# Side-chain replacements in a nanobody against a molybdopterin synthase subunit

The target was the molybdopterin synthase sulfur carrier subunit from Marichromatium.

Target sequence: MIHVRYFASLRERIGHDEEHIELPAGVDTLGALVTHLSARGAPWREALAATPRLMMARNQTLARAETEISDGDEIGLFPPVTGG

Starting nanobody (the binder), numbered sequentially: EVQLVESGGGLVQPGGSLRLSCTTSTSLSSNSSMGWYRQAPGKQRELVASIISNGSANYADSMKGRFTISRDNARNTVFLEMNNLTTEDTAVYYCNAFTIDSDGYITTYWGQGTQVTVSS

The predicted pose of the binder on its target:
Amino acid sequence: MIHVRYFASLRERIGHDEEHIELPAGVDTLGALVTHLSARGAPWREALAATPRLMMARNQTLARAETEISDGDEIGLFPPVTGG
Amino acid sequence: EVQLVESGGGLVQPGGSLRLSCTTSTSLSSNSSMGWYRQAPGKQRELVASIISNGSANYADSMKGRFTISRDNARNTVFLEMNNLTTEDTAVYYCNAFTIDSDGYITTYWGQGTQVTVSS
């Protein structure tokens, strides 16, 4: 299982601050995880769509969509702190 | 800009079948999901089915066992096979795509919709 945490406005839009997920077959990167969550529909689809830039962290380190994930990982998903 | 073009809608009798197609103007990234939403008159748009680039599919509970989503990556096309249609399936069906790039930029796309009418 992986542990996914949502922060800031993303957490508010989703309505949960965390969940544990059994990784589906073929979901082995951060990008694949995000597309898996978006495929659930509401509220994940809309919450992610309202986040034009999604920050992703694996085990407290900022990471890119290609970063591999595995059982036991903690994943953080959040919008940028500063909009610029 | 990516454009989504739906086809395959039309008029069909109860119990009938239709196959919807949605073609994207360019290849989407490997981190994408495509899907079908529908909106009946006076109702909110609802998810019908979605599919991620590796072929894993998700279905709304009400479509259970009647609809099949599939993807032809070589042709940038997503299909929705709809079987055992009832009048309650009458709606505009929209193709939708969700993409995320390496740096986390998210973009979504909607087609213009294709009408499906189930009537005797």

All structures and effects on binding reported here came from computation, not from experiment.

## 1. S32F, G104Y, T108N

With S32F, G104Y and T108N, the binder ranked far worse than the starting design, the first incumbent. Y104, in CDR3, kept glycine's backbone hydrogen bond to target L54 and added packing around the target's M55–M56 strand. However, binder S102 lost its hydrogen bonds to target A65 and E66, suggesting that the ring disturbed the loop. F32 and N108 only grazed the target.

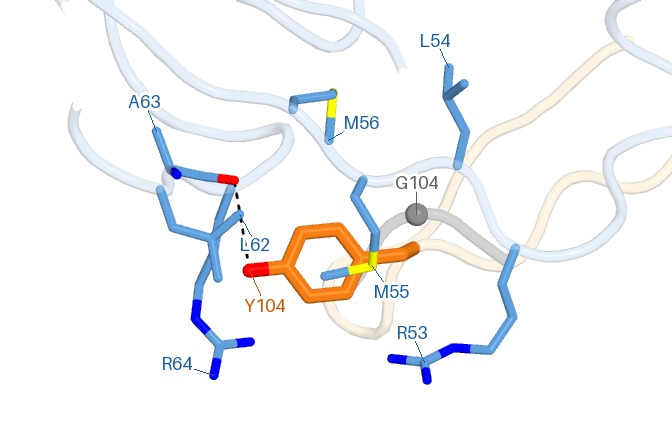
G104Y near target L54, M55, M56 and R64, with the old side chain gray, the new one orange and target residues blue. These views use one predicted model apiece and draw its polar contacts as dashes; the discussion ignores those that don't recur across predictions.

## 2. S50A, F98Y, Y105W

Predicted affinity fell with S50A, F98Y and Y105W, and the pose shifted. Alanine at CDR2 position 50 could not keep serine's hydrogen bond to the target A39 backbone. Y98 hydrogen-bonded to target T35 and S38 but gave up phenylalanine's packing on V34 and L48. W105 covered more surface but lost the hydrogen bond to target R53.

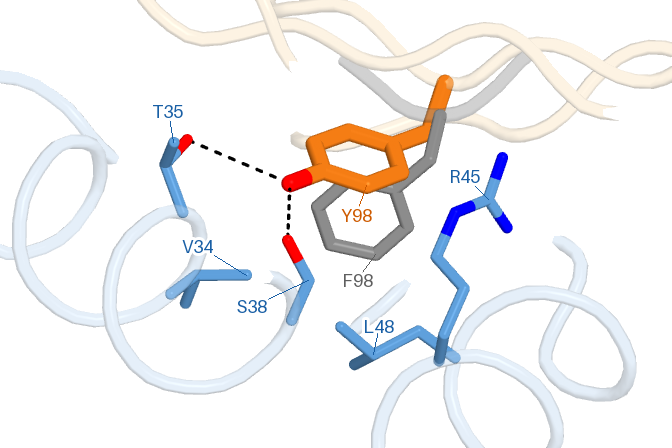
F98Y near target V34, T35, S38, R45 and L48, with the old binder laid onto the new pose.

## 3. S33D, I52V, S56G, G104E

Together, S33D, I52V, S56G and G104E were predicted to destabilize the complex greatly. In a shifted pose, D33 gained a salt bridge with target R45, V52 still packed on target T35, and G56 made no steady contact. E104 lost the backbone bond to target L54 and approached target E66, where like charges probably repelled.

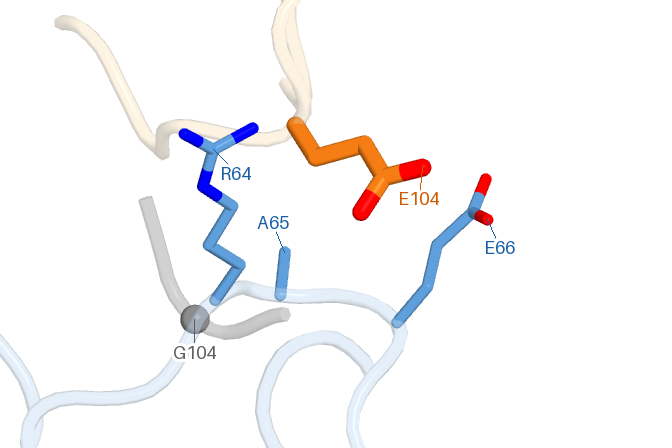
G104E near target R64, A65 and E66, with the old binder laid onto the new pose.

## 4. S50Q, F98I, Y105R

The design carrying S50Q, F98I and Y105R ranked far worse and could not be placed reliably on the target. In the incumbent, F98 lay against target helix residues V34, T35, S38 and L48, a surface that β-branched isoleucine may fit poorly. Y105R also put a positive charge where tyrosine had met target R53.

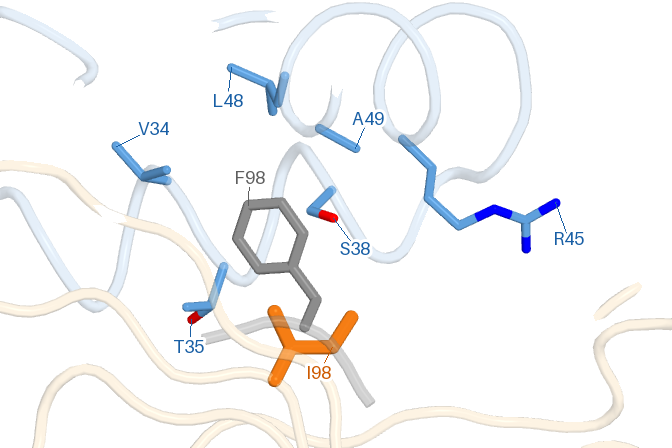
F98I with target V34, T35, S38, R45 and L48.

## 5. D103G, G104T, Y105F

Three adjacent CDR3 replacements, D103G, G104T and Y105F, lowered predicted affinity. G103 lost the salt bridge with target R64, and F105 still packed on target R53 without hydrogen-bonding to it. T104 kept the backbone bond to target L54 and reached M56. The added packing apparently did not offset the lost polar contacts.

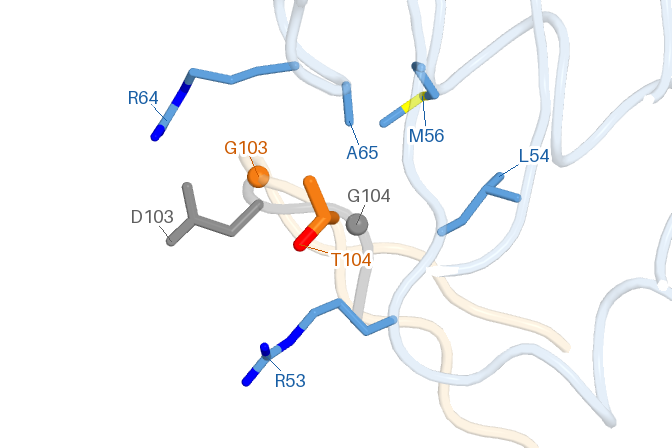
G104T and D103G with target R53, L54, M56, R64 and A65.

## 6. N54S, F98Y, D103E

N54S, F98Y and D103E gave a design that ranked worse. S54 exchanged a hydrogen bond to the target A25 backbone for packing on G26, while Y98 and E103 reproduced their predecessors' contacts. The contacts offered little explanation, although a tyrosine hydroxyl may be costly to bury near target V34 and L48.

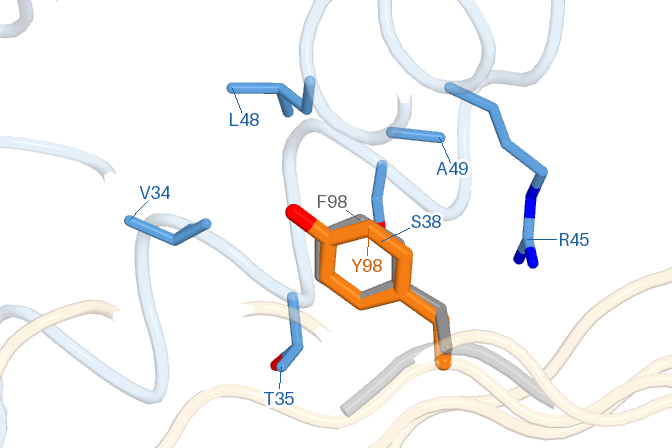
F98Y with target V34, T35, S38 and L48.

## 7. D101R, G104Y

Predicted affinity fell sharply with D101R and G104Y. Position 101 only brushed target A65 before and after. Y104 packed on target L54 and M56, but binder S102 and D103 lost backbone hydrogen bonds to target A65 and R53, respectively. As in design 1, a ring at 104 seemed to gain contacts at its neighbors' expense.

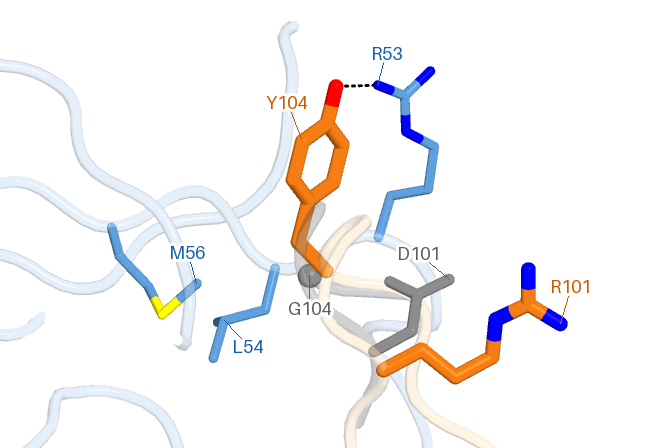
G104Y and D101R with target R53, L54 and M56.

## 8. S50L, F98Q

The pair S50L and F98Q ranked far worse, with no dependable binding arrangement. Leucine removed the hydroxyl that had bonded to target A39, and glutamine put a polar amide where phenylalanine had covered target V34 and L48. Either could have been responsible.

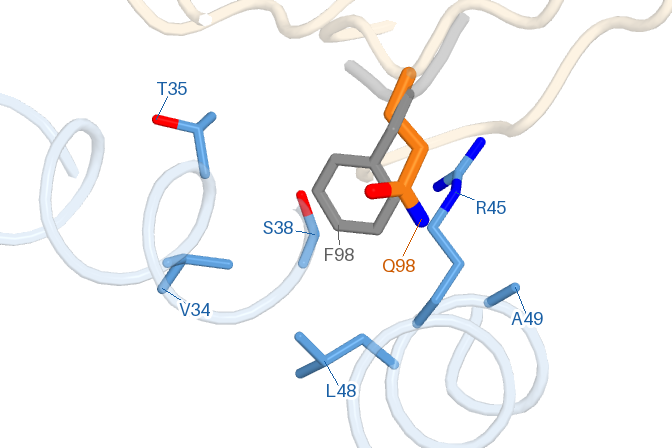
F98Q near target V34, T35, S38 and L48, with the variant laid onto the incumbent's pose.

## 9. S32I, N96R, G104S

S32I, N96R and G104S were predicted to destabilize the complex severely, and its geometry became uncertain. Binder S32 had been peripheral, but N96 had hydrogen-bonded to target R45, which an arginine would probably repel. Serine at 104 may also have restricted a backbone that paired with target L54.

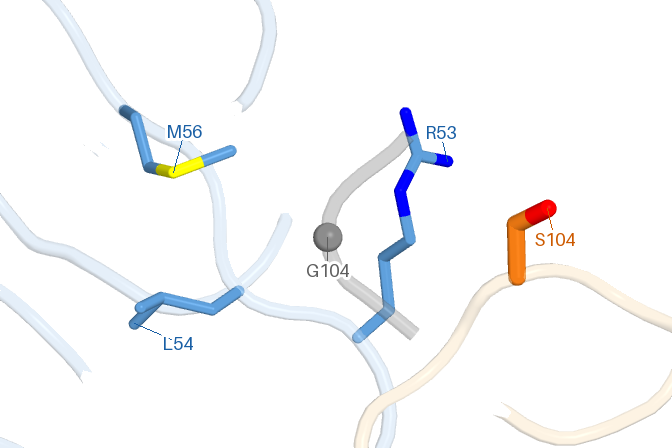
G104S near target R53, L54 and M56, with the variant laid onto the incumbent's pose.

## 10. S50T, N96A, F98G, I106V

Combining S50T, N96A, F98G and I106V caused a large fall in predicted affinity and left the pose unresolved. Although S50T kept a hydroxyl, the other replacements removed the amide that bonded to target R45 and trimmed two side chains that packed on target L48. Too little nonpolar surface may have remained.

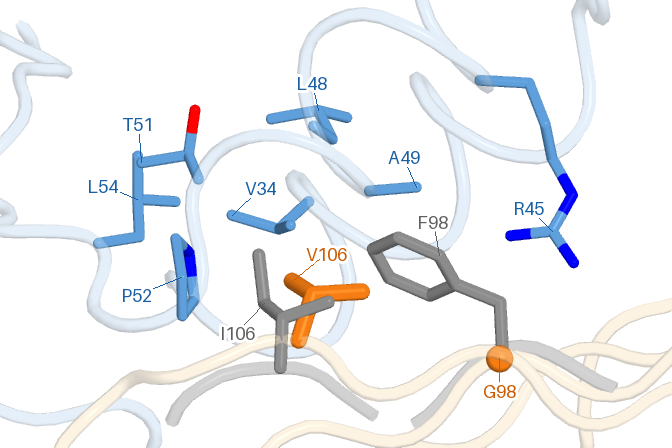
I106V and F98G near target V34, R45, L48 and L54, with the variant laid onto the incumbent's pose.

## 11. S32D, S33R, I106T

With S32D, S33R and I106T, the design ranked far worse and yielded no trustworthy model of the complex. Two charges entered CDR1, one replacing the small serine that had bonded to target S38. Threonine at 106 probably suited the target's L48 and L54 less well than nonpolar isoleucine had.

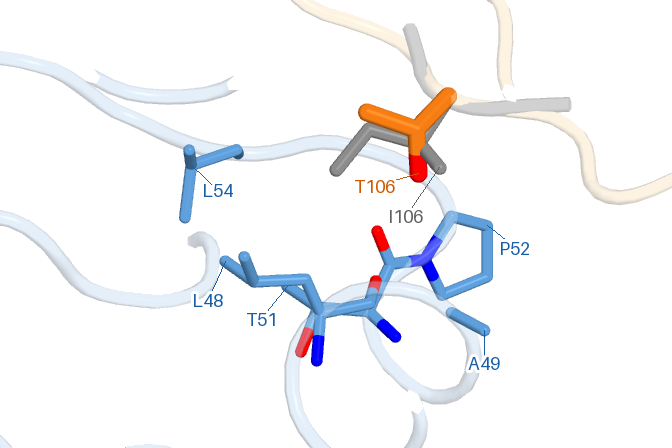
I106T near target L48, P52 and L54, with the variant laid onto the incumbent's pose.

## 12. F98Y, S102Y, G104S, Y105L

Predicted affinity dropped steeply after F98Y, S102Y, G104S and Y105L, and no reliable pose emerged. All four CDR3 positions had touched the target, including side-chain hydrogen bonds from S102 to target E66 and from Y105 to target R53. The loss could not be assigned to one replacement.

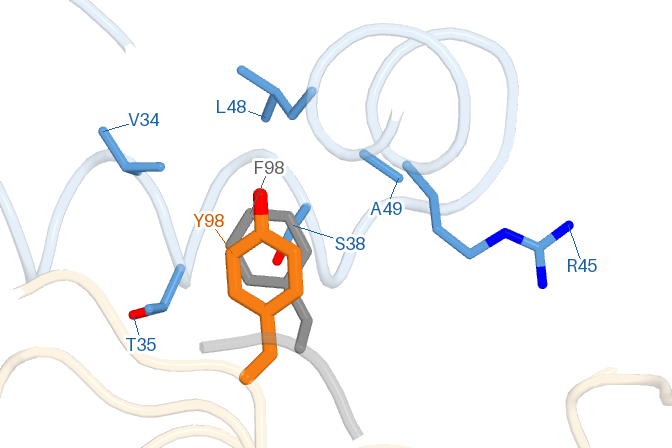
F98Y with target V34, T35, S38, R45 and L48.

## 13. N31D, M34T, N54S, T108S

N31D, M34T, N54S and T108S were predicted to stabilize the complex, and this design became the incumbent. The pose shifted. Where T108 had only packed on target A49, S108 hydrogen-bonded to the backbones of target A49 and P52. D31 packed on target G31 and A32 without asparagine's hydrogen bond, T34 grazed target R45, and S54 had no steady contact.

Binder framework residues Y37 and L47 gained contacts with target A49 and G41, respectively, while binder S33 and S50 released target S38 and A39. The new seating may explain the gain, but no replacement was tested alone.

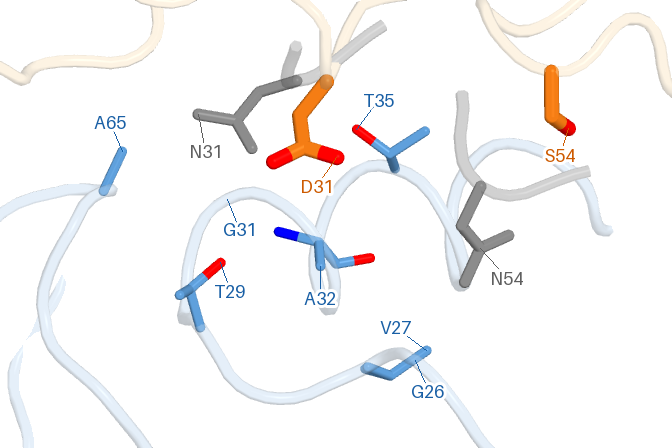
N31D and N54S with target G26, T29, G31, A32 and T35.

## 14. F98L, Y105F

Adding F98L and Y105F raised predicted affinity again, and both were carried forward. L98 kept the packing on target R45 and L48 but no longer reached V34 or S38. F105 packed on target R53 and M55 as tyrosine had, and binder D101 gained a salt bridge with R53. Tyrosine made no hydrogen bond in this pose, so its hydroxyl was probably more dispensable than in design 5.

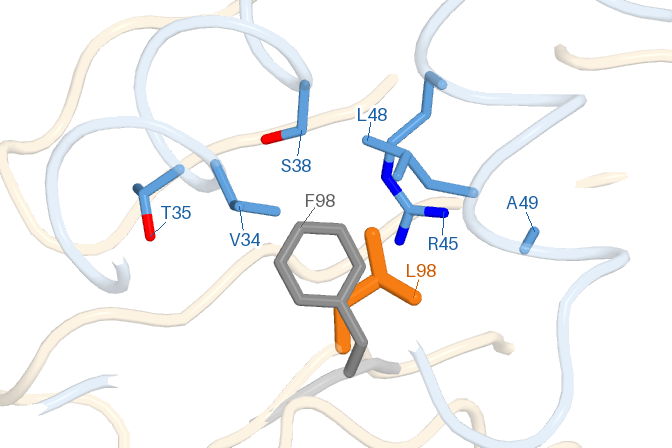
F98L with target V34, S38, R45 and L48.

## 15. N96E, I106W

N96E and I106W ranked far worse than the incumbent. E96 formed a salt bridge with target R45 in place of asparagine's hydrogen bonds, and binder S33 lost its own bonds to that arginine. I106 had packed on target V34, L54 and M56 and paired with the L54 backbone. In a shifted pose, W106 left L54 and M56 for target T35, L48 and A49, suggesting that it was too large for the original site.

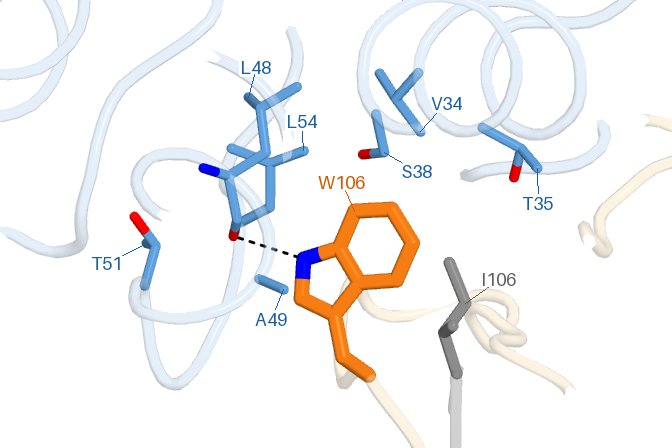
I106W near target V34, T35, L48, A49 and L54, with the old binder laid onto the new pose.

## 16. L98Y, G104D, S108Y

A large fall in predicted affinity followed L98Y, G104D and S108Y, with no well-defined pose. The incumbent's G104 paired with the target A65 backbone, and its S108 fitted against target A49 and P52. Larger side chains may have obstructed these close approaches, while tyrosine at 98 again accompanied a loss.

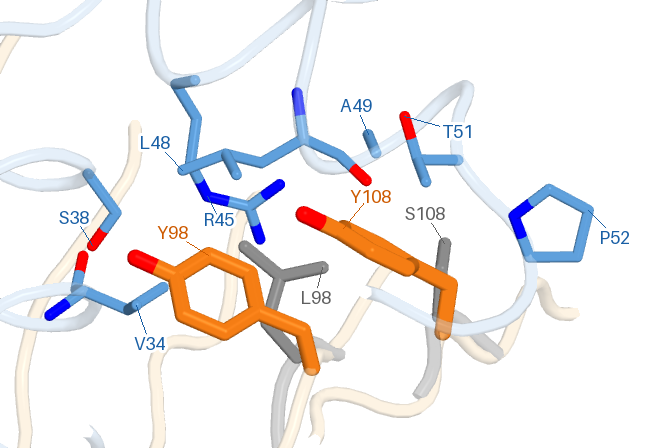
S108Y and L98Y near target R45, L48, A49 and P52, with the variant laid onto the incumbent's pose.

## 17. I52T, S102G, T107M

The design with I52T, S102G and T107M ranked better and became the incumbent. T52 retained the packing on target T35 and A39, and position 102 remained without steady contact. M107 packed on target R53, which threonine had only skimmed, and binder N58 gained a hydrogen bond to the target R40 backbone. These additions may have outweighed the loss of salt bridges from binder D101 and D103 to R53.

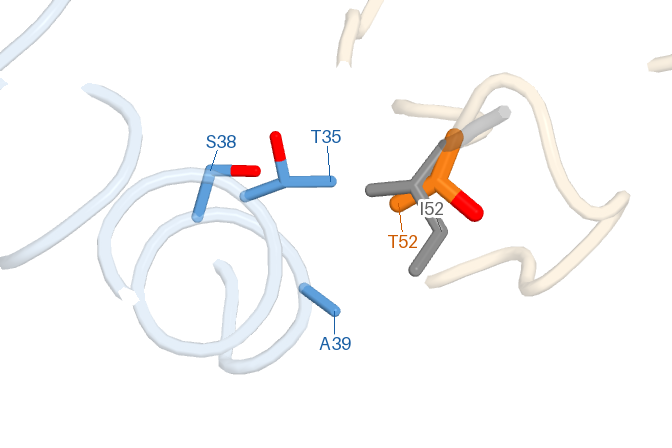
I52T with target T35, S38 and A39.

## 18. D31M, G35W, S50E

D31M, G35W and S50E were predicted to destabilize the complex strongly. M31 lost the packing on target G31 and A32, and E50 lost that on target R45. W35 pressed against target S38 and R45, while binder S33 and Y37 lost hydrogen bonds to R45. The indole may have crowded this network.

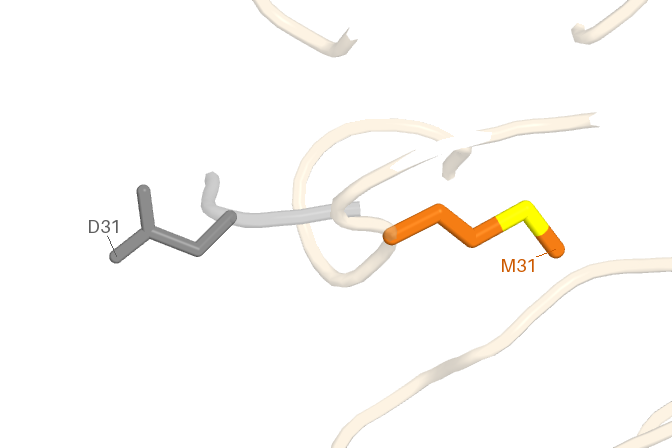
D31M, with the old binder laid onto the new pose and no target residue close enough to be drawn.

## Final design and target preferences

Design 17 was the best overall, ranking far better than the start with a confidently predicted interface. It carried N31D, M34T, I52T, N54S, F98L, S102G, Y105F, T107M and T108S.

Final nanobody: EVQLVESGGGLVQPGGSLRLSCTTSTSLSSDSSTGWYRQAPGKQRELVASITSSGSANYADSMKGRFTISRDNARNTVFLEMNNLTTEDTAVYYCNALTIDGDGFIMSYWGQGTQVTVSS

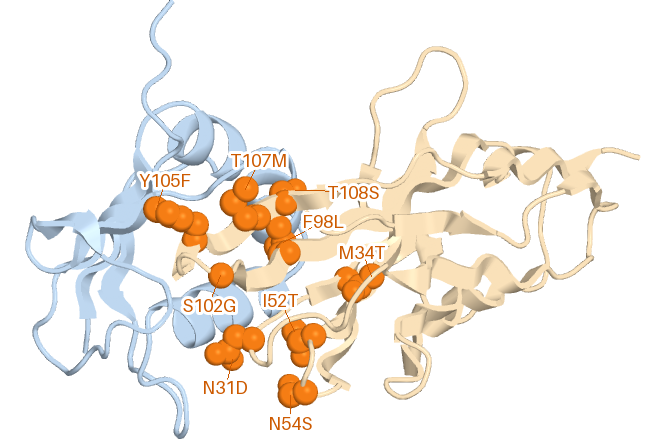
The final complex, with the target pale blue, the binder pale orange and side chains that differ from the start as orange spheres.

Because replacements were always grouped, preferences at single positions remained inferences. The predictions favored neutral hydrogen-bonding partners for target R45 at binder S33, Y37 and N96, with a small serine at 50 and framework L47 packed alongside. They favored medium-sized nonpolar side chains at binder 98, against target R45 and L48, and at 106, against target V34, L54 and M56. Binder F105 and M107 covered target R53, while G104, I106 and S108 paired with the target backbone at A65, L54 and P52, respectively.

The predictions disfavored every design that replaced binder G104, S50, N96 or I106, introduced a charge at 33, or put a polar residue at 98. Added bulk at binder 35 or 108 also accompanied losses, and new salt bridges to target R45 did not rescue the designs that formed them. Overall, they favored a close backbone fit and moderate nonpolar packing over larger side chains or extra charge at the center of the interface.